Shaping a two-helix minibinder against a bacterial tetraphosphatase

The target was a symmetrical bis(5'-nucleosyl)-tetraphosphatase from Eubacteriales, possibly one domain of the full enzyme.

Target sequence: MDIQQANELAQRSMSTKRFSHTLRVVQWAQELAEKHHVDEVKAQIAAYLHDIKKEISLQEQIKLAKEWQLSQYAAAEDHPHVLHGPLAAYWLEHEGGYKDAEVLAAIANHTLGAPGMGKLEMLIYSADLTEPHRTFPNVDKLRQSLYDNLENGTLLCVEHTLNYLRKSKRVIHPQTRLTYEDLKRRQKFADR

The starting binder had 63 residues, forming two helices joined by a loop.

Starting binder: NEELRRKAESLILAIRSYRQMLEVHEEEGGMSPEERRKDRKFFLWFLRRRAKRFLKAARKALQ

This is the structural model for those sequences.
């Protein structure tokens, strides 16, 4: 799959409003990829495809997650808003024949992160959270931090997500905690 | 020259993305004028950056 094919698939898989978000994520991800020497083709493909399962109903997302035995989401009813990344990655691989593991991981892990995330995964997670239409307090500081240092900026993005979930009294998925702990551990080794 | 080719491809994709966003603005009736203006500024800014990088590489290749 090339960039044009990813663009066309994204456009036919979602509403015009969701596609405008996708276009902004692609542009921001491409800027970050160039700055940090990440594969710009992979960054664009992952960004185009990250939300292709976002707009199917939550009930259908839960049904598919169970049918496809996505074990890390065994309690899918408790965390329905995080399923579209893993669902998109599974569908692309098994029904779409797409086999780039790095791109698939970036799509799958864009909702929760993962321990051991590579640069592409960090980039897509963070670009989705910080695309130019996001207006939450301090988002500009996150954008600057990401531009200055991808790992550090991603740590701050995950920290923002954890703080948001705690403030809204929502259940935090264990994988998001593991993501945070991994990034903190990397920071400690870099400081030694 | 591979650097120039990559910069040209990046610019072409930025132009396509800008055109798609303008098409989205015509199709999506729920976007405010301010949201549309913000998008146009963002996409134009990235397009200009890609053009600047391409032109720099092109000038280097012509010297």
């Amino acid at each position: 799959m090339d960039i044009q094919q990813a663009n066309e698939l994204a456009q036919r898989s979602m509403s015009t409003k969701r596609f405008s978000h996708t276009l902004r994520v692609v542009q921001w991800a491409q800027e970050l990829a160039e700055k940090h020497h990440v594969d710009e083709v992979k960054a664009q493909i992952a960004a185009y495809l990250h939300d292709i399962k976002k707009e199917i109903s939550l009930q259908e997302q839960i049904k598919l997650a169970k049918e496809w035995q996505l074990s890390q989401y065994a309690a899918a009813e408790d965390h329905p808003h995080v399923l579209h990344g893993p669902l998109a990655a599974y569908w692309l691989e098994h029904e779409g024949g797409y086999k780039d593991a790095e791109v698939l991981a970036a799509i799958a892990n864009h909702t929760l992160g993962a321990p051991g995330m590579g640069k592409l995964e960090m980039l897509i997670y963070s670009a989705d959270l910080t695309e130019p239409h996001r207006t939450f307090p301090n988002v500009d500081k996150l954008r600057q931090s990401l531009y200055d240092n991808l790992e550090n900026g991603t740590l701050l993005c995950v920290e923002h997500t954890l703080n948001y979930l705690r403030k809204s009294k929502r259940v935090i998925h264990p994988q998001t905690r593991l993501t945070y702990e991994d990034l903190k551990r990397r920071q400690k080794f870099a400081d030694r | 020259n591979e650097e120039l080719r990559r910069k040209a491809e990046s610019l072409i994709l930025a132009i396509r993305s800008y055109r798609q966003m303008l098409e989205v603005h015509e199709e999506e009736g729920g976007m405010s004028p301010e949201e549309r203006r913000k998008d146009r500024k963002f996409f134009l800014w990235f397009l200009r950056r890609r053009a600047k990088r391409f032109l720099k590489a092109a000038r280097k290749a012509l010297q």

The site was mostly helical, centered on the target's L23, R24, Q27 and Q30. The acidic E31 and E34 lay at one end, and a loop carrying P132 and H133 ran alongside. All structures and binding effects here were computed, and would take experiments to confirm.

Each candidate added swaps to the baseline, meaning the best design up to that point. Swaps always refer to binder residues, and because they came in groups, their individual effects could only be inferred.

1. D39→E with R50→L, both in the second helix, was predicted to be severely damaging. The longer glutamate kept the salt bridge to target R24 and the hydrogen bond to H133. Leucine, however, gave up arginine's salt bridge to target E31 and its contact with Q30, which made it the likelier culprit.

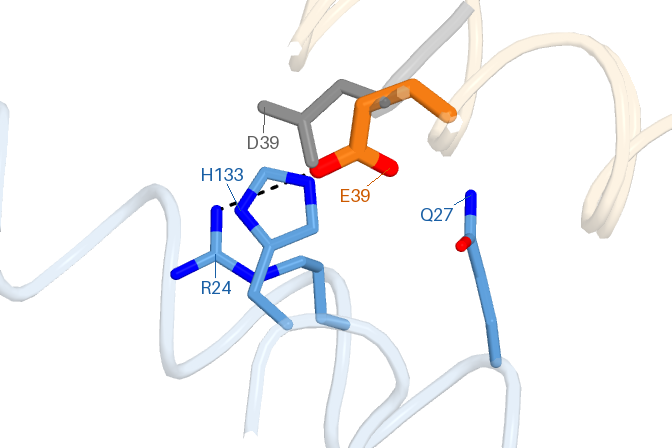
D39→E near target R24, Q27 and H133, with the old side chain in gray, the new one in orange and target residues in blue. Dashes in these pictures mark polar contacts in a single prediction; a bond that most other predictions lack is treated as absent in the text.

2. S17→Y in the first helix and F46→T in the second were predicted to impair binding. Tyrosine rested against target Q27 but lacked serine's hydrogen bond to it. Threonine hardly reached target Q27 and E31, which the phenylalanine ring had covered, so the interface probably lost useful packing.

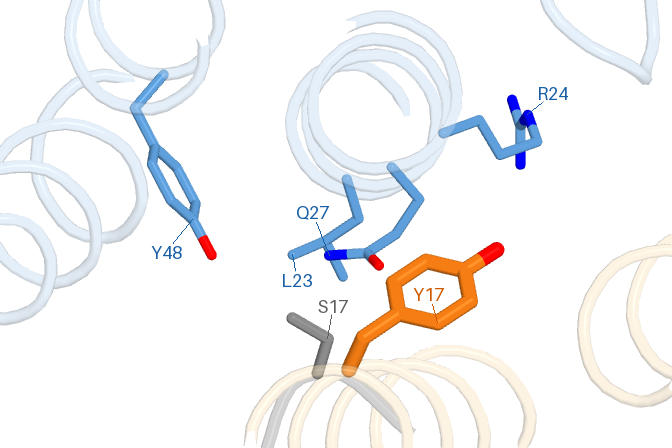
S17→Y beside target L23, R24, Q27 and Y48.

3. F43→H and F46→R were predicted to impair binding sharply. Histidine hydrogen-bonded to target Q27 but lost phenylalanine's packing against L23 and R24. Arginine found a hydrogen bond to target Q30 while leaving E31. The new polar contacts apparently did not make up for two hydrophobic rings.

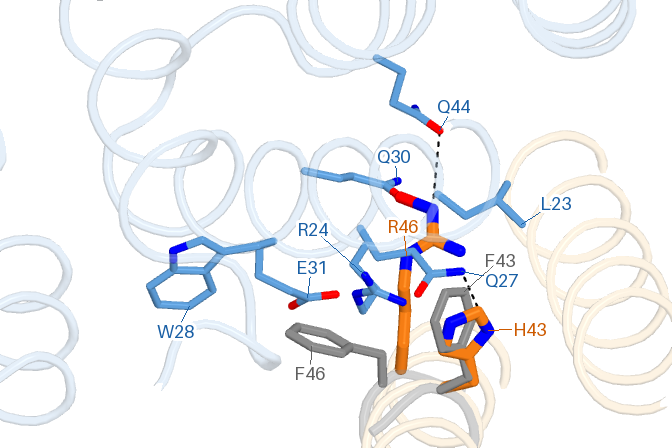
F46→R and F43→H among target L23, R24, Q27, W28, Q30 and E31.

4. The combination of E35→H, F43→D and R50→M was predicted to be highly damaging. The binder shifted, and histidine left target H133 for a hydrogen bond to S20. Aspartate traded the ring's packing for a salt bridge to target R24 and a hydrogen bond to Q27. Methionine still touched target Q30 but had no charge to pair with E31.

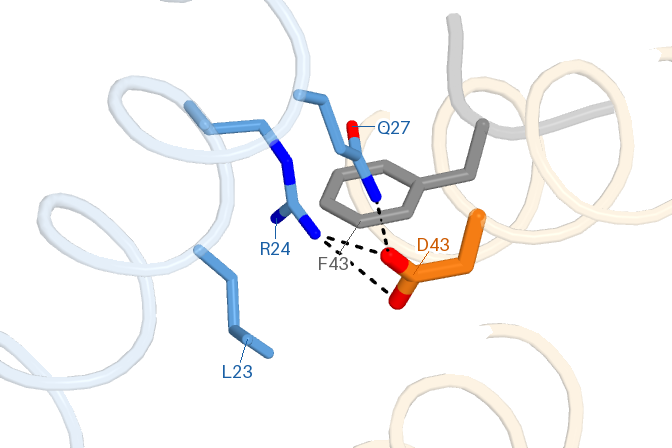
F43→D facing target L23, R24 and Q27.

5. S10→A and L13→F, in the first helix, were predicted to improve binding. Alanine surrendered a hydrogen bond to target Q30. Where leucine had leaned on target I3, phenylalanine settled against V26, Q30 and Q44, and this broader contact plausibly outweighed the loss. The candidate became the baseline.

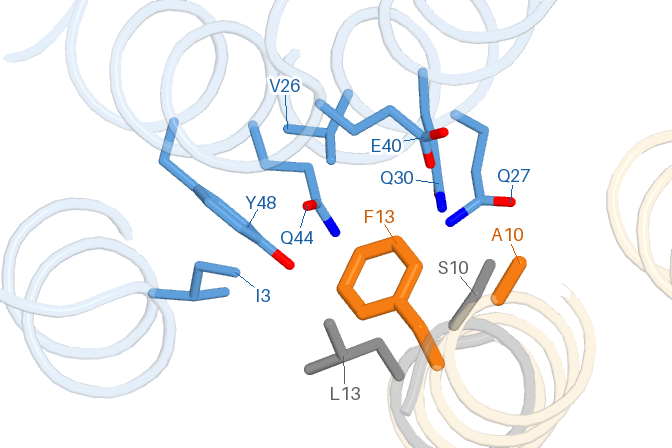
L13→F and S10→A near target I3, V26, Q30, E40 and Q44.

6. Together, D39→E, F43→L and R49→T were predicted to be very damaging. The binder could not be placed reliably, so its new contacts were unknown. In the baseline, D39 had engaged target R24 and H133, F43 had covered L23, R24 and Q27, and R49 had bonded with E31 and Y147. Disturbing all three may have left too little anchorage.

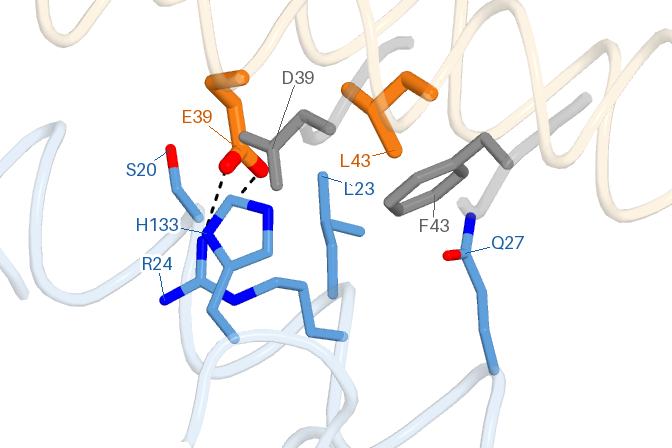
D39→E and F43→L with target S20, L23, R24, Q27 and H133.

7. S17→T, F43→H and F46→Y were predicted to be advantageous. Threonine replaced serine's hydrogen bond to target Q27 with packing. Histidine kept the old ring's contacts with target L23, R24 and Q27 and added a hydrogen bond to Q27, while tyrosine held Q27 and E31 and extended to Q30. The same histidine had appeared in candidate 3, so its value may have depended on an aromatic neighbor at binder position 46. All three swaps entered the baseline.

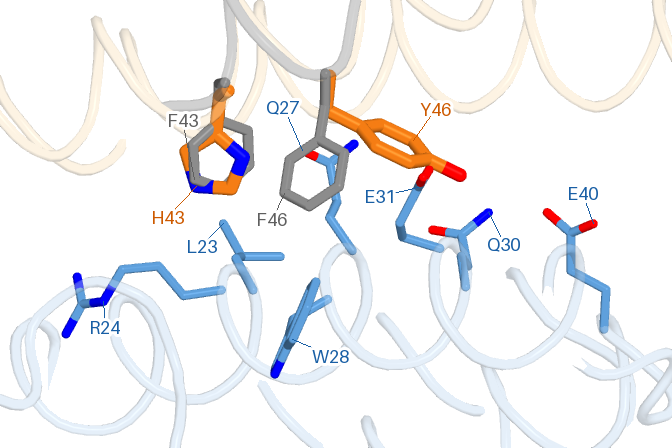
F43→H and F46→Y against target L23, R24, Q27, Q30 and E31.

8. A14→S, F42→T and L62→A were predicted to improve binding. Binder position 14 only grazed target Q27 before and after, and position 62 stayed clear of the target. Threonine shed phenylalanine's contacts with target R24, Q27 and W28, but kept P132 and gained a hydrogen bond to H133. Binder Y46 now reached target P132 too, suggesting that the smaller residue allowed a closer fit to the loop. This became the new baseline.

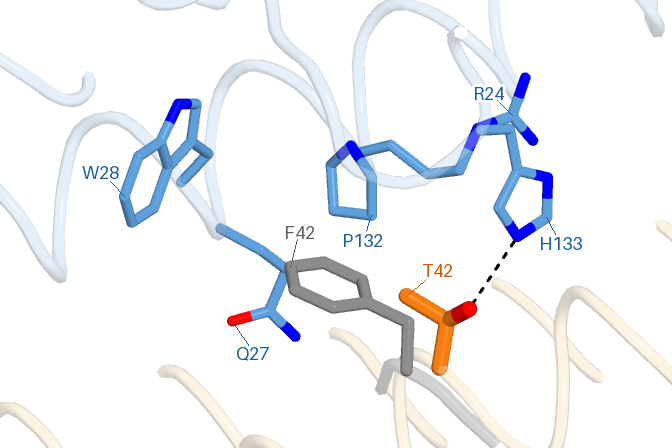
F42→T near target R24, Q27, W28, P132 and H133.

9. M31→K, K38→E and Y46→S were predicted to impair binding severely. No dependable binding arrangement emerged. The baseline's loop methionine had rested on target T16 and S20, its lysine on H133, and its tyrosine on Q27, E31 and P132. Serine was probably too small to stand in for that ring, although either charge change could also have contributed.

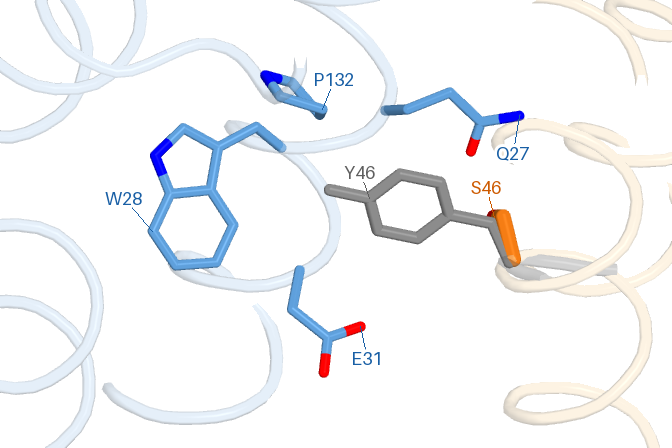
Y46→S, laid onto the baseline's pose, with target Q27, W28, E31 and P132.

10. K7→P, F13→V and R50→Q were predicted to be strongly damaging. Proline, a poor fit for most helices, removed a salt bridge to target E34. Valine retained only target Q30 from phenylalanine's patch. Glutamine made no lasting contact, whereas arginine had hydrogen-bonded to target Q27, lain against Q30 and paired with both E31 and E34.

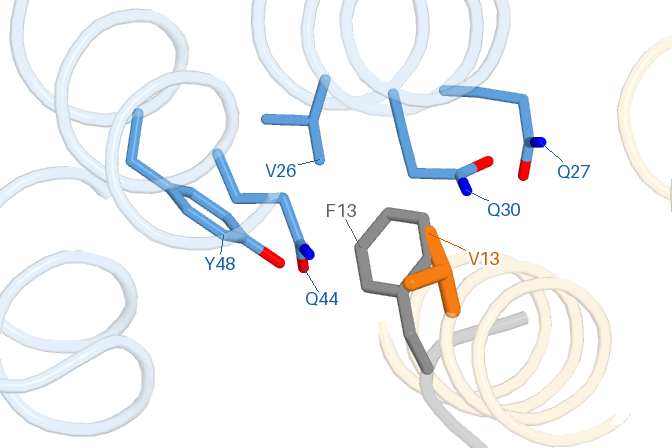
F13→V opposite target V26, Q27, Q30 and Q44.

11. V24→A, K38→P and Y46→W were predicted to impair binding greatly. Alanine loosened valine's contact with target F19, and proline drew back from H133, possibly straining the second helix as well. Tryptophan kept target Q27 and E31 but exchanged P132 for W28. Binder Q20 also lost its hydrogen bonds to target N7 and Q11, so the cost may have been spread widely.

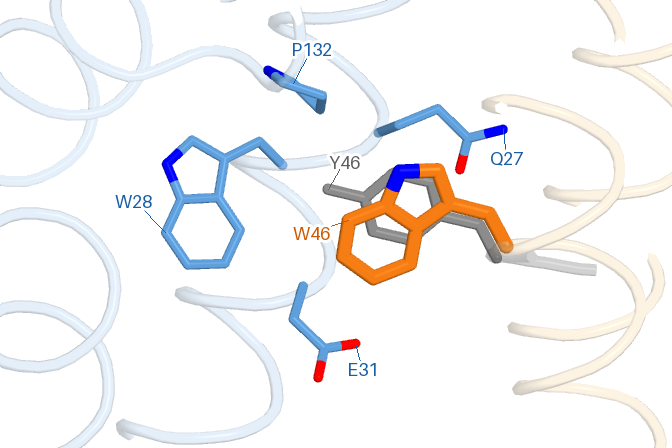
Y46→W beside target Q27, W28, E31 and P132.

12. G29→A, E35→D and R53→V were predicted to be highly damaging. The loop glycine had only brushed target T16, and alanine made no stable contact. The shorter aspartate lost glutamate's salt bridge to target K17, and valine gave up arginine's bridges to E31 and E34. Losing charge pairs at both ends of the second helix was the likely cause.

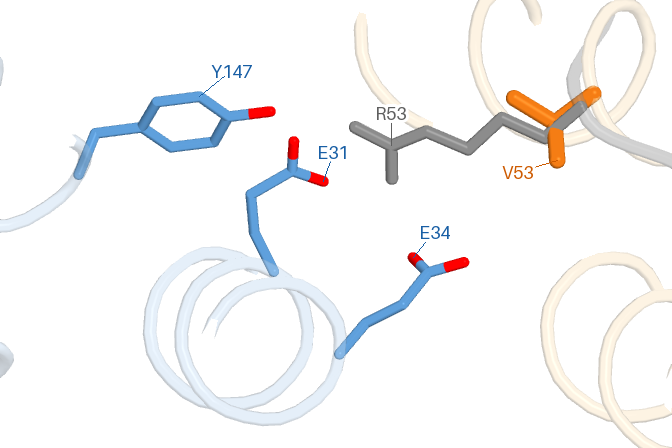
R53→V near target E31, E34 and Y147.

13. V24→Y with T42→N was predicted to impair binding heavily. Tyrosine spread from target F19 onto T16, S20 and L23, and hydrogen-bonded to S20. Asparagine stayed on target P132 but lost the hydrogen bond to H133. Farther away, binder R50 lost its salt bridges to target E31 and E34, so the added local contact may have come at the expense of the overall fit.

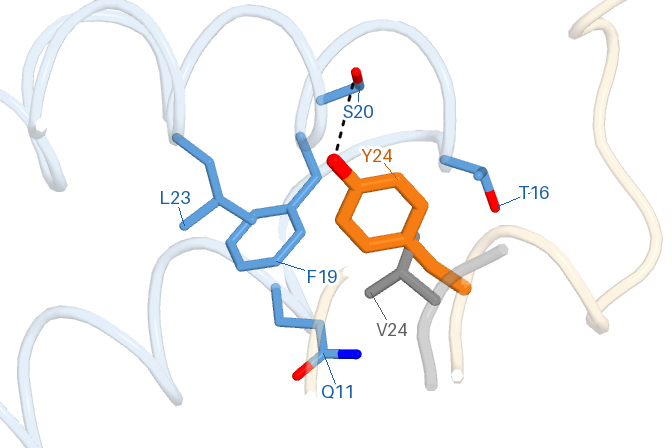
V24→Y among target T16, F19, S20 and L23.

14. A10→E, F13→L and R49→K were predicted to be damaging. In place of a small neutral residue, glutamate put a negative charge close to target E34 and E40, where repulsion would be expected. Leucine kept only target Q44 of the ring's contacts. Lysine preserved both the packing and the salt bridge with target E31, making it the least likely cause.

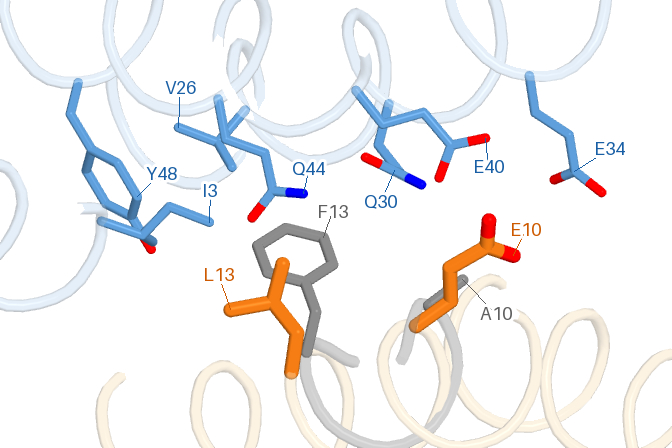
F13→L and A10→E near target V26, Q30, E34, E40 and Q44.

15. K7→S, G30→D and R49→K were predicted to impair binding. Serine dropped the salt bridge to target E34, while lysine kept the one to E31 but no longer packed there. In the binder's loop, aspartate added hydrogen bonds to target S15 and the K17 backbone, which glycine had scarcely approached. These gains seemed insufficient, especially as binder Y46 and R50 also lost contacts.

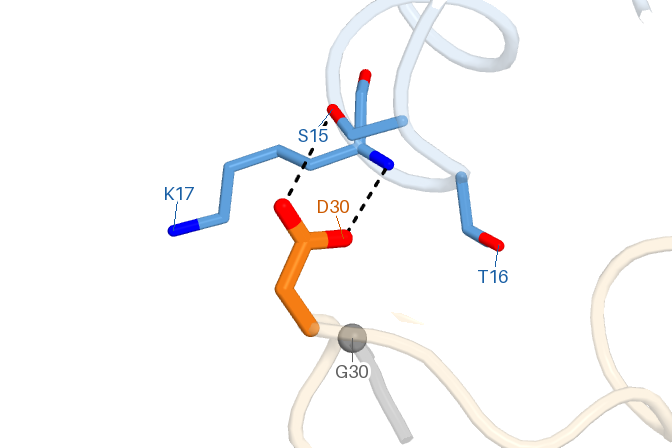
G30→D next to target S15, T16 and K17.

16. F13→T and H43→Y were predicted to be severely damaging. Threonine all but vacated phenylalanine's patch, merely grazing target Q44. Tyrosine kept histidine's packing on target L23, R24 and Q27, but moved the hydrogen bond from Q27 to the R24 backbone. The missing ring at binder position 13 offered the simpler explanation.

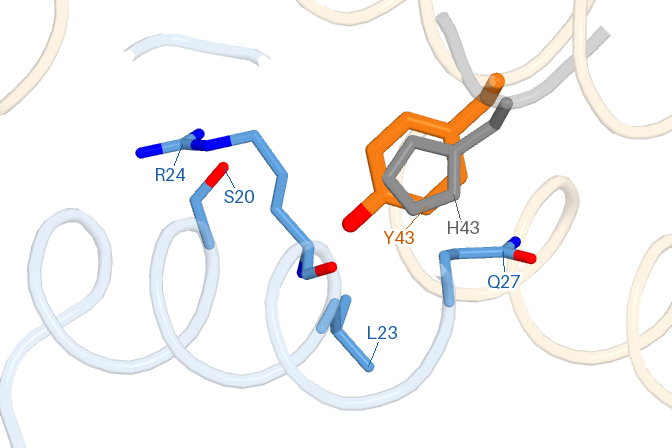
H43→Y facing target S20, L23, R24 and Q27.

17. F13→W, M21→E and V24→S were predicted to impair binding sharply. Tryptophan left the patch around target V26 for I3 and Q4, perhaps because it was too bulky to sit there. Glutamate, like methionine before it, made little contact, and serine lost valine's hold on target F19.

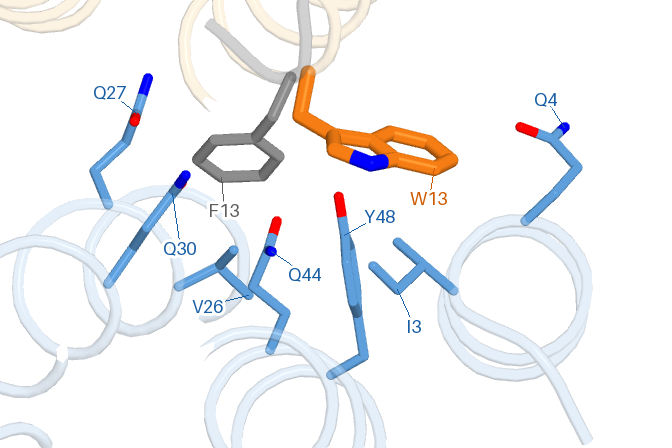
F13→W with target I3, Q4, V26, Q27, Q30 and Q44.

The best design was candidate 8, which accumulated S10→A, L13→F, A14→S, S17→T, F42→T, F43→H, F46→Y and L62→A. It was predicted to bind far better than the starting design, with a confidently modelled interface.

Final binder: NEELRRKAEALIFSIRTYRQMLEVHEEEGGMSPEERRKDRKTHLWYLRRRAKRFLKAARKAAQ

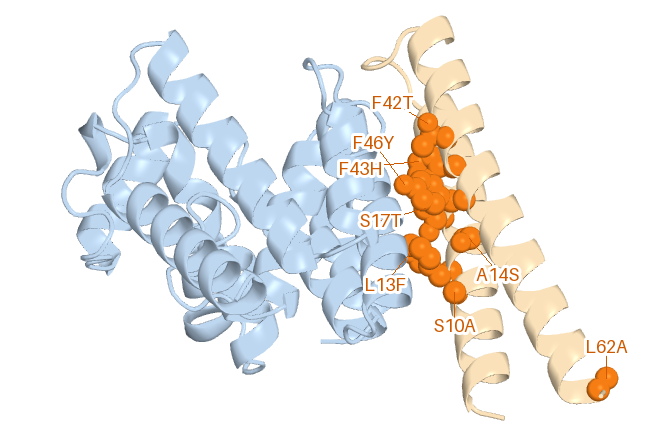
The final complex, with the target in pale blue, the binder in pale orange and side chains that differ from the start as orange spheres.

For this target, the predictions favored well-sized rings around Q27. Phenylalanine at binder position 13 covered target V26, Q27, Q30 and Q44, and candidates with smaller residues or tryptophan there fared worse. Tyrosine at binder position 46 spanned target Q27, E31 and P132. Alongside it, histidine at 43 combined packing on target L23 and R24 with a hydrogen bond to Q27.

Around that core, the predictions favored positive charge facing target E31 and E34, supplied by binder K7, R49, R50 and R53. Binder E35 and D39 answered the target's basic K17 and R24. Threonines at binder positions 17 and 42 suited target L23 and the P132–H133 loop respectively, while binder Q20 and V24 held the area around target F19.

They argued against neutralizing binder R50 or R53, placing an acid at position 10, introducing helical prolines, or replacing the ring at 46 with a small, charged or bulkier side chain. Since no swap was tested alone, these preferences rested on groups of changes.